The face of this lipocalin-like domain-containing protein from Flavobacteriaceae poses a problem of mixed chemistry. Its strands and loops set glutamates and lysines beside leucines and isoleucines, so a binder must cover greasy surface without leaving buried charges unpartnered. The binder here is a nanobody of 122 residues, numbered sequentially rather than by an antibody scheme.

Target: MKKLLYVLVIISLWTASNCSKIPENNDPIIGIWSKEEQNEKNSKLRQEWIFNDAYLGRHHQYQDNQKIVQTDFKWSQEEGVYTLTYPGTEMLNDKVRMQTAIDIEMLEDLQGNLFALRDSLWLCCD

Starting nanobody: EVQLQASGGGFVQPGGSLRLSCAASGSTSNIQLLGWFRQAPGKEREFVSAIVLLFSDRSYYADSVKGRFTISRDNSKNTVYLQMNSLRAEDTATYYCAPVSKALFPNNYDYWGQGTQVTVSS

Modelled complex:
């Protein structure tokens, strides 16, 4: 009885994640992207953007490996330009393009400055 | 604005070694990824290697140079190095250093400088 219940729960969670009314989103931007900086006091600053298949995402900021900011964002894509918005915050929108050169996947702003690099160290779901 | 100067090229026999230097002056705060590129006569400029300039230990290599070339940095001298070992005739090219993002947008980066010539020949 309990084993069958666990199997049914697992299958339901699996089918719920894969059976959305929203059209399938396989945009190449989905995944984790990071940016590293060092401030004037030599603190390590790292930002993450985690894009999901529901046109939403999570943004993290770390200082010296300690998470200090966590917020949600929405994203959309039109003509190869991605727009990130941060509802409920004072963060400005970001506009980026995805660029790939020889195993280096990058997000760049519209001026060609590096915005973030894909973080391929951990692939949870495949 | 940053100024990047590549140097250290020369003539070498196949199997030989050279070390290239890319010296940076000016502000480097907007350069997260610095790359080496090369262009042989009659060919398109191609990526060779890149290194993250900040505290990450990430380096990237084109397949054609993996295991033979090593990129490194010396932050005290604002200099990035490309150690080239086991050189082959197909490595003959003019070598340039540039920010990777600007190097991927040719229309926005029309300033490659003179580069440094590497010639591998018997």
């Amino acid at each position: 009885m309990k084993k069958l219940l666990y199997v049914l729960v697992i299958i339901s969670l699996w089918t719920a994640s894969n059976c959305s009314k929203i059209p399938e989103n396989n945009d190449p931007i989905i995944g984790i992207w990071s940016k590293e900086e060092q401030n004037e006091k030599n603190s390590k600053l790292r930002q993450e953007w985690i894009f999901n298949d529901a046109y939403l995402g999570r943004h993290h900021q770390y200082q010296d490996n300690q998470k200090i900011v966590q917020t949600d964002f929405k994203w959309s894509q039109e003509e190869g330009v991605y727009t990130l918005t941060y509802p409920g915050t004072e963060m400005l929108n970001d506009k980026v393009r995805m660029q790939t050169a020889i195993d280096i996947e990058m997000l760049e702003d519209l001026q060609g400055n590096l915005f973030a690099l894909r973080d391929s160290l951990w692939l949870c779901c495949d | 604005e940053v100024q990047l100067q590549a140097s250290g090229g020369g003539f070498v026999q196949p199997g030989g070694s050279l070390r290239l230097s890319c010296a940076a002056s000016g502000s480097t705060s907007n350069i997260q990824l610095l790359g080496w590129f090369r262009q042989a006569p009659g060919k398109e400029r191609e990526f060779v290697s890149a290194i993250v300039l900040l505290f990450s230990d990430r380096s990237y290599y084109a397949d054609s140079v993996k295991g033979r070339f090593t990129i490194s940095r010396d932050n005290s001298k604002n200099t990035v190095y490309l150690q080239m070992n086991s050189l082959r005739a197909e490595d003959t090219a003019t070598y340039y250093c540039a920010p990777v993002s600007k190097a991927l947008f040719p229309n926005n980066y029309d300033y490659w400088g003179q580069g440094t010539q590497v010639t591998v020949s018997s």

All structures and outcomes are computed predictions, with nothing measured in the lab. Each variant makes paired substitutions in the nanobody and is compared with the running best, initially the starting design.

The first variant changes phenylalanine 55 to tyrosine in CDR2 and serine 101 to asparagine in CDR3, and the modelled interaction gets stronger. Tyr55 still lies against the target's Gln38 and Lys44, and its backbone now hydrogen-bonds to Glu36. Asn101 keeps serine's hydrogen bond to the target's Gly112 backbone. Both new side chains are plausible fits for polar surroundings, though their contributions cannot be separated. Both are carried forward.

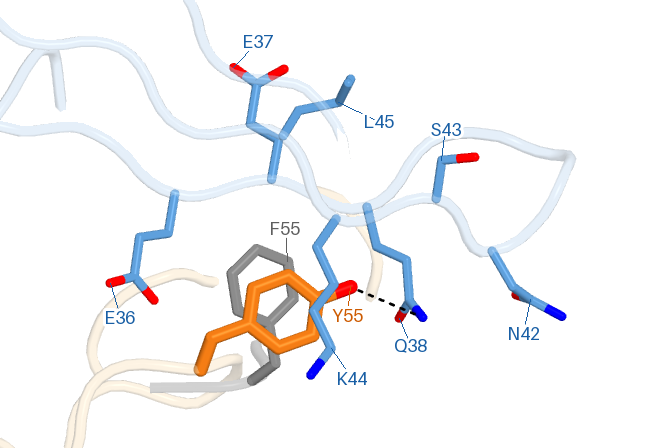
Phenylalanine 55 to tyrosine near the target's Glu36, Gln38 and Lys44, with the old side chain gray, the new one orange and target residues blue. Dashes in these pictures mark polar contacts in a single prediction; the discussion ignores those that don't recur across predictions.

Changing glutamine 32 to histidine in CDR1 and arginine 58 to asparagine in CDR2 weakens the modelled interaction. In the running best, Gln32 and Arg58 hydrogen-bond to the target's backbone at Leu114 and Arg118, respectively. The replacements may lack the reach, but the variant cannot be placed reliably enough to tell.

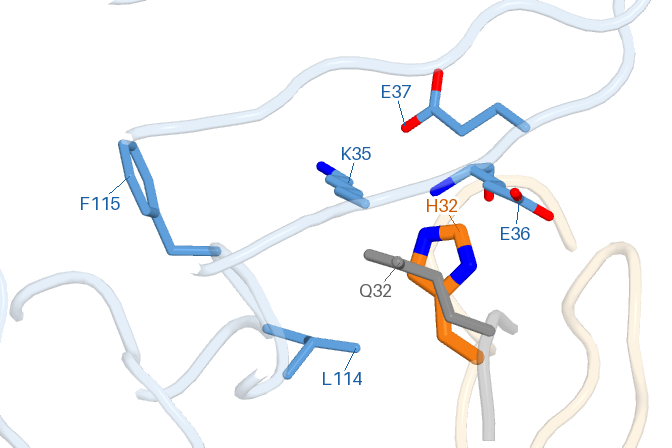
Glutamine 32 to histidine beside the target's Lys35 and Leu114.

With leucine 104 to methionine and phenylalanine 105 to histidine, both in CDR3, the modelled interaction holds about level. Met104 rests on the target's Ala101, which leucine only grazed. His105 gives up phenylalanine's contacts with the target's Gln99 and Met106 for a hydrogen bond to Glu108, apparently an even trade. Neither is kept.

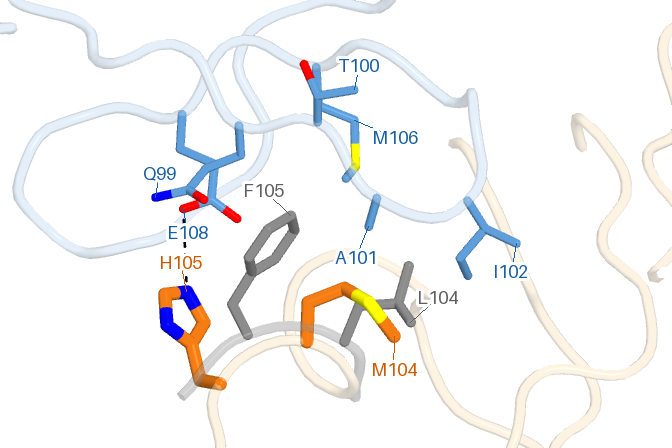
Leucine 104 to methionine and phenylalanine 105 to histidine near the target's Ala101, Met106 and Glu108.

Leucine 33 to arginine in CDR1, paired with leucine 104 to methionine, makes the modelled interaction much weaker. No dependable binding geometry emerges. Leu33 sat against the target's Ile104 and Leu117, a greasy spot where burying a charge should be costly. Since Met104 was tolerated in the previous variant, arginine is the likelier cause.

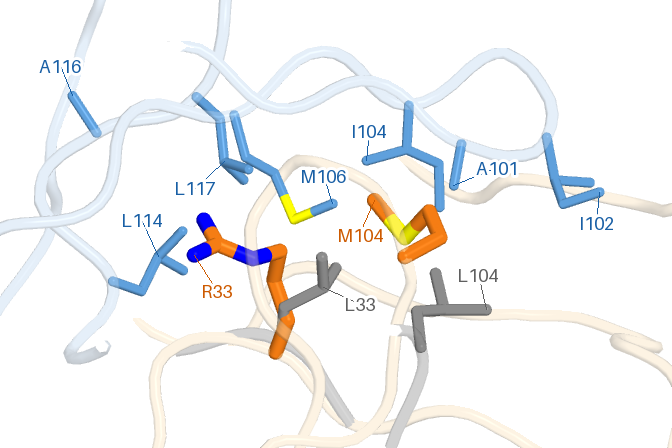
Leucine 33 to arginine and leucine 104 to methionine, overlaid on the earlier pose near the target's Ile104, Met106 and Leu117.

When arginine 58 goes to histidine and asparagine 101 back to serine, the modelled interaction weakens sharply. Again the nanobody's placement is uncertain. Serine served at 101 in the starting design, so suspicion falls on losing Arg58, whose long side chain reached the target's Arg118 backbone, although the reversion may contribute.

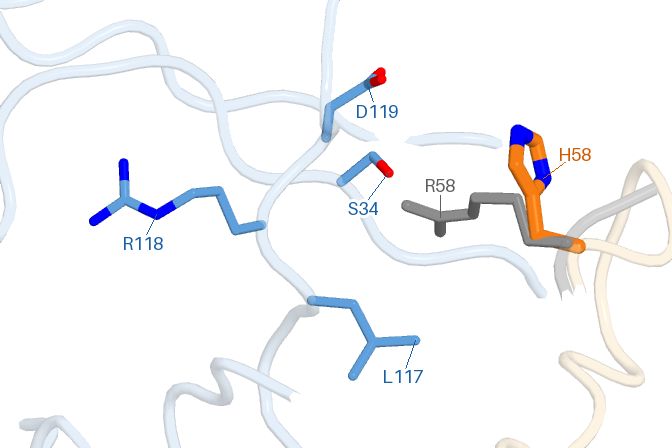
Arginine 58 to histidine, overlaid on the earlier pose near the target's Leu117 and Arg118.

The next variant takes isoleucine 31 to tyrosine in CDR1 and leucine 54 to glycine in CDR2, and the modelled interaction becomes much stronger. Ile31 had no consistent partner, whereas Tyr31 spreads across the target's Lys35, Glu36 and Leu114 through Leu117. A broad ring with a polar tip suits such mixed surface. Gly54 largely withdraws from the target's Glu36 and Glu37, perhaps relieving an awkward meeting of leucine and acids. The binder's Asn101 also gains a hydrogen bond to the target's Glu108, while Gln32 loses its hold. This becomes the running best.

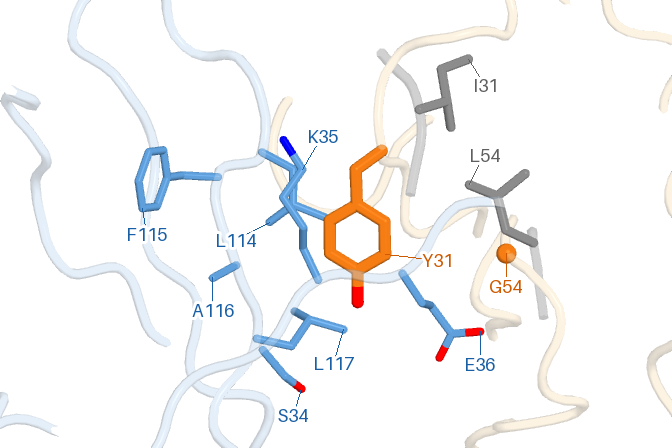
Isoleucine 31 to tyrosine and leucine 54 to glycine near the target's Lys35, Glu36 and Phe115, with the old binder overlaid on the new pose.

Leucine 33 to valine, with leucine 53 to proline in CDR2, leaves the modelled interaction essentially unchanged. Position 33 swaps the target's Ile104 for Leu117, and Pro53 meets the target's Leu114, where leucine only brushed Glu36. The binder's Tyr31 sheds some contacts, possibly offsetting these gains. The running best stands.

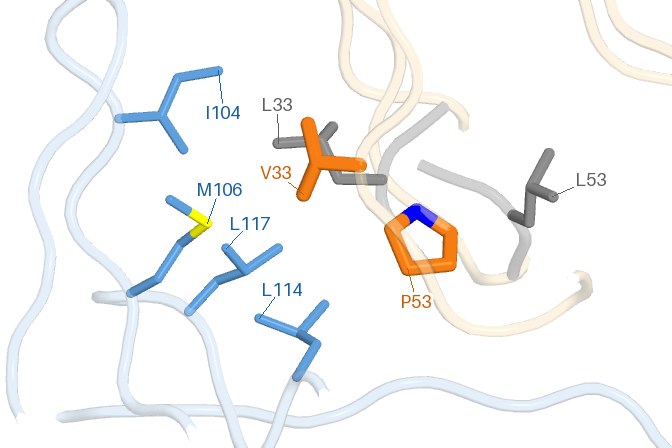
Leucine 33 to valine and leucine 53 to proline beside the target's Ile104, Leu114 and Leu117.

Pairing leucine 53 to proline with valine 52 to threonine, also in CDR2, strengthens the modelled interaction. Thr52 contacts the target's Leu117, where valine touched Glu36, and Pro53 again settles on Leu114. The loop thus leans on nonpolar surface, and proline may stiffen it. The gain comes even though the binder's Arg58 loses its hydrogen bond, so that bond is not indispensable. Both substitutions are kept.

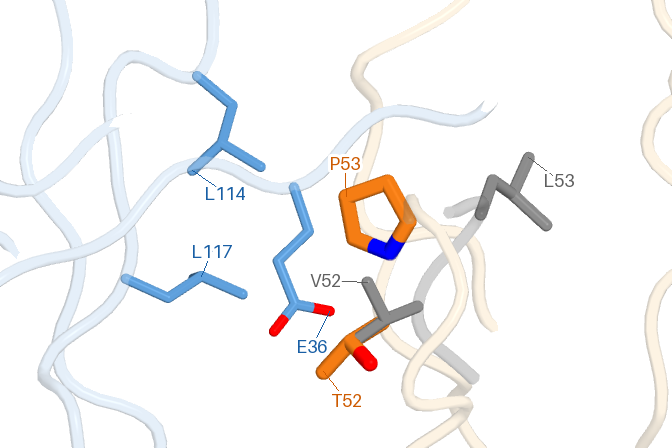
Valine 52 to threonine and leucine 53 to proline near the target's Glu36, Leu114 and Leu117.

Alanine 50 to valine and glycine 54 to glutamate, both in CDR2, leave the modelled interaction far weaker. Val50 reaches the target's Ile104, but Glu54 finds no lasting partner. The nanobody shifts, and its Tyr31 loses the target's Leu114, Phe115 and a hydrogen bond to the Ser34 backbone. Repulsion from the target's Glu36 and Glu37 is one plausible cause, and crowding by valine another.

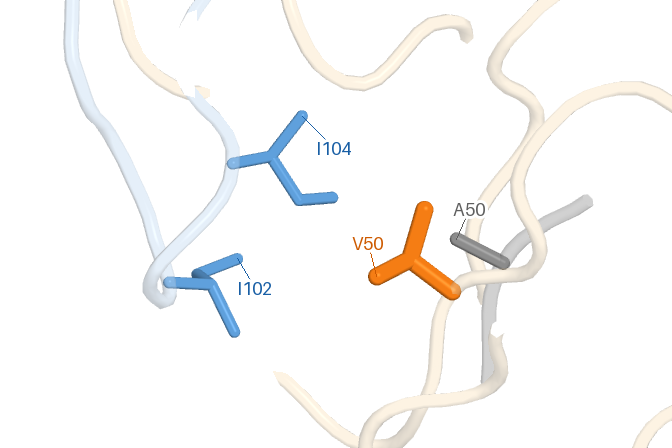
Alanine 50 to valine beside the target's Ile102 and Ile104.

The modelled interaction weakens when tyrosine 31 reverts to isoleucine and asparagine 101 to serine. Ile31 touches only the target's Glu37, abandoning the patch the ring covered. Ser101 still hydrogen-bonds to the target's Glu108 but loses Met106 and the Gly112 backbone. Either retreat could explain the drop.

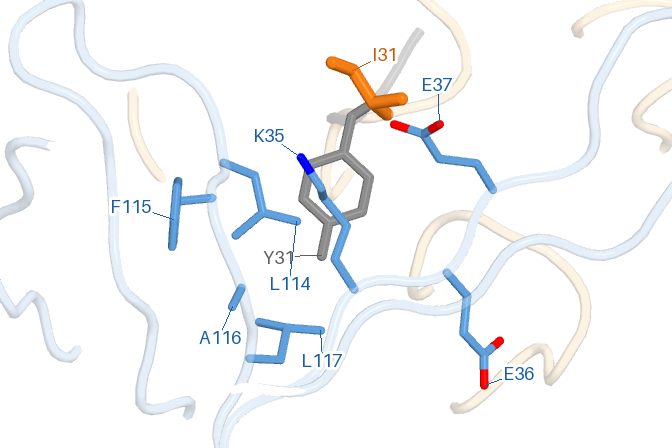
Tyrosine 31 to isoleucine near the target's Lys35, Glu37 and Phe115.

Returning proline 53 to leucine while changing asparagine 101 to threonine greatly weakens the modelled interaction. Leu53 does not keep proline's contact with the target's Leu114. Thr101 touches that residue and retains the bond to the target's Gly112 backbone, but loses Glu108. Asparagine's amide seems better able to bridge both partners.

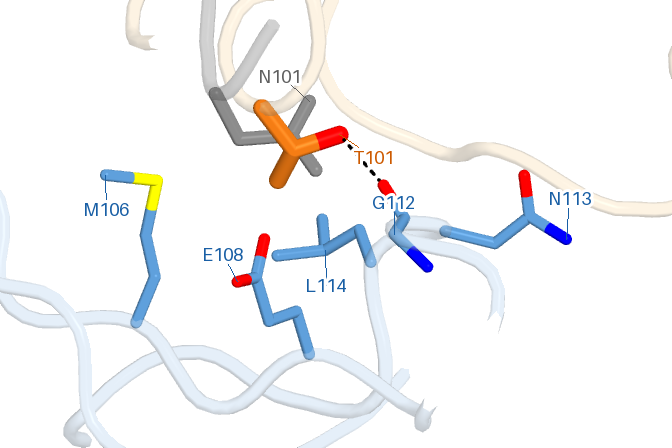
Asparagine 101 to threonine among the target's Glu108, Gly112 and Leu114.

Tyrosine 31 to aspartate, together with phenylalanine 105 to leucine, gives a weaker modelled interaction. Asp31 only skims the target's Leu114, and Leu105 loses the target's Gln99. A short acid can hardly cover what the tyrosine ring did, which probably matters more than the small contact lost at 105.

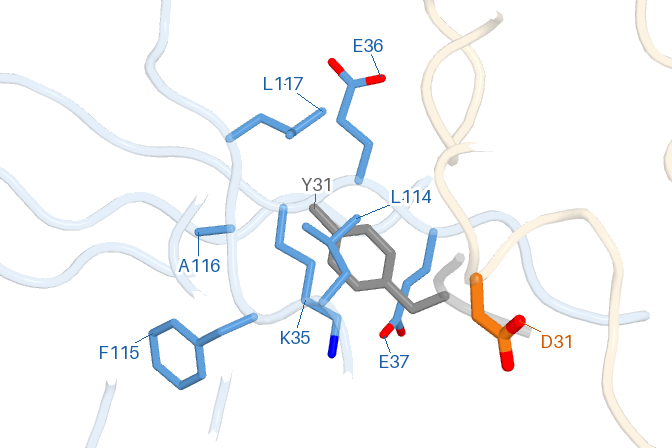
Tyrosine 31 to aspartate near the target's Lys35, Leu114 and Phe115.

After tyrosine 55 to aspartate and lysine 102 to threonine in CDR3, the modelled interaction is much weaker. Thr102 gains hydrogen bonds to the target's Glu108, which lysine did not engage. Asp55, however, keeps only a backbone hydrogen bond to the target's Glu36, losing the ring's contacts with Glu37, Gln38 and Lys44. The nanobody shifts and its Tyr31 is displaced, so new hydrogen bonds need not mean a better interface.

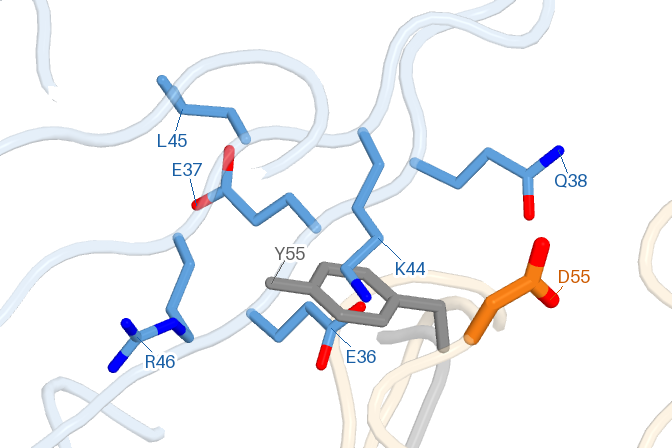
Tyrosine 55 to aspartate beside the target's Glu36, Gln38 and Lys44.

Leucine 33 to glycine with tyrosine 55 to arginine also produces a far weaker modelled interaction. Gly33 cannot replace leucine's contact with the target's Ile104 and Met106. Arginine might seem a natural partner for the target's glutamates, yet the pose changes and Arg55 ends up against the target's Leu121 and Cys124.

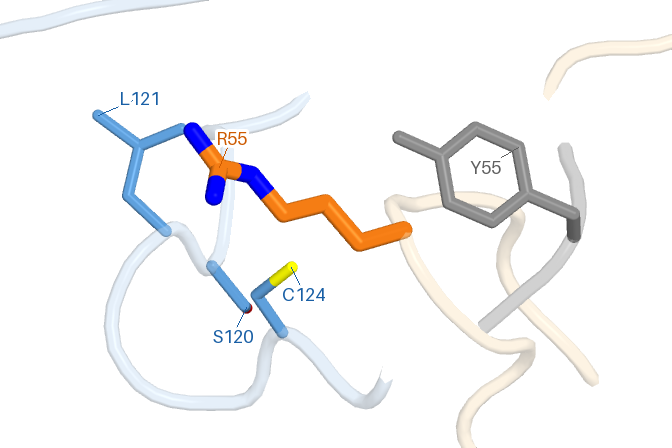
Tyrosine 55 to arginine near the target's Leu121 and Cys124, with the old binder overlaid on the new pose.

The modelled strength falls steeply with tyrosine 55 to glutamate and serine 59 to asparagine in CDR2. Glu55 still touches the target's Gln38 and Lys44 but leaves Glu36 and Glu37, as like charges might be expected to. Ser59 hardly reached the target and Asn59 makes no regular contact, so position 55 is the likelier cause.

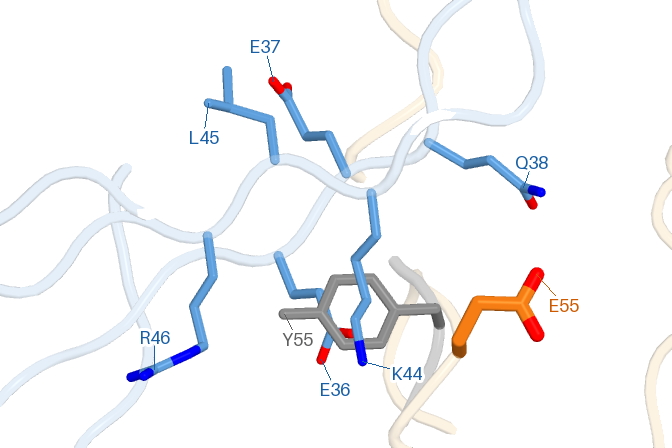
Tyrosine 55 to glutamate near the target's Glu36, Glu37 and Lys44.

Substituting tyrosine 31 to lysine and tyrosine 55 to asparagine makes the modelled interaction much weaker. In a shifted pose, Lys31 touches the target's Asn113 and pairs backbone to backbone with Leu114, while Asn55 holds only the target's Gln38. The binder's Ser56 loses its hydrogen bonds to the target's Glu36. Neutral asparagine does not rescue position 55 here, hinting that ring surface matters as well as charge.

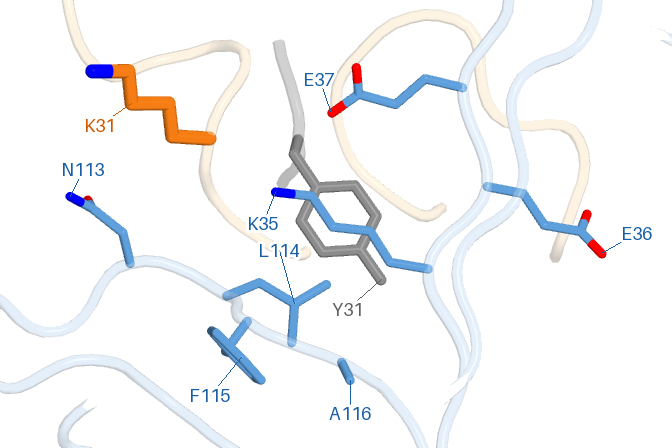
Tyrosine 31 to lysine near the target's Lys35, Asn113 and Leu114.

With leucine 33 to valine and phenylalanine 105 to proline, the modelled interaction gets stronger. Val33 trades the target's Ile104 and Met106 for Leu117, which the binder's Pro53 now also touches, and Arg58 regains its bond to the target's Arg118 backbone. Pro105 makes no sustained contact, where phenylalanine met the target's Gln99, so any benefit may come from shaping CDR3. Valine was part of a neutral pair earlier, and the contacts do not settle which substitution helps. Both are kept.

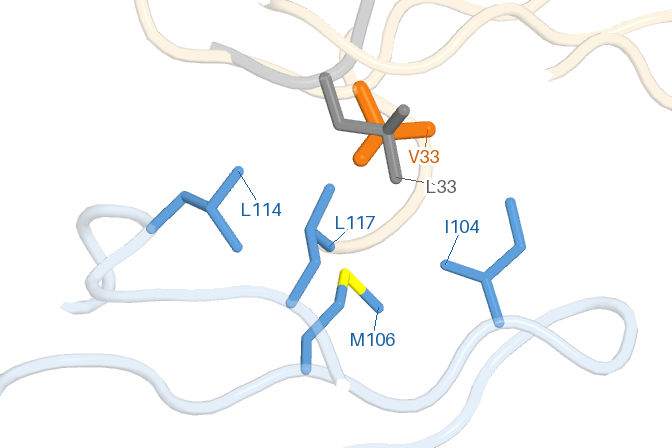
Leucine 33 to valine among the target's Ile104, Met106 and Leu117.

This variant is the overall best, with a confidently modelled interface and a predicted interaction far stronger than the starting design's. It carries Tyr31, Val33, Thr52, Pro53, Gly54, Tyr55, Asn101 and Pro105.

Final nanobody: EVQLQASGGGFVQPGGSLRLSCAASGSTSNYQVLGWFRQAPGKEREFVSAITPGYSDRSYYADSVKGRFTISRDNSKNTVYLQMNSLRAEDTATYYCAPVNKALPPNNYDYWGQGTQVTVSS

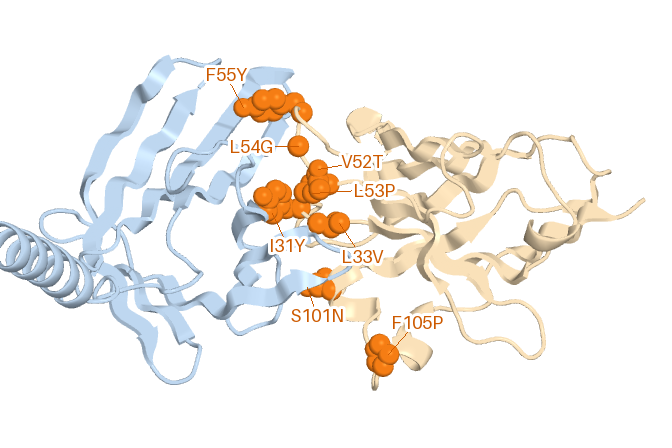
The whole final complex, with the target pale blue, the binder pale orange and side chains that differ from the start as orange spheres.

The predictions favor a binder anchored by tyrosines. Its Tyr31 covers the target's Lys35 and Leu114 through Ala116 and hydrogen-bonds to the Ser34 backbone, while Tyr55 lies along the target's Glu36 through Gln38 and Lys44. Compact side chains at binder positions 33, 52 and 53 suit the target's greasy Leu114 and Leu117, and framework Phe47 and Tyr60 cover its Ile102 and Ile104. Polar links come from the binder's Ser56 to the target's Glu36, Arg58 to the Arg118 backbone, and Asn101 to Glu108 and the Gly112 backbone. Glycine suits binder position 54, and 105 needs no aromatic ring.

With the caution that substitutions always came in pairs, the predictions argue against replacing either anchoring tyrosine with a charged or smaller residue, putting arginine or glycine at 33, shortening Arg58, or placing an acid at 54 or 55 beside the target's glutamates.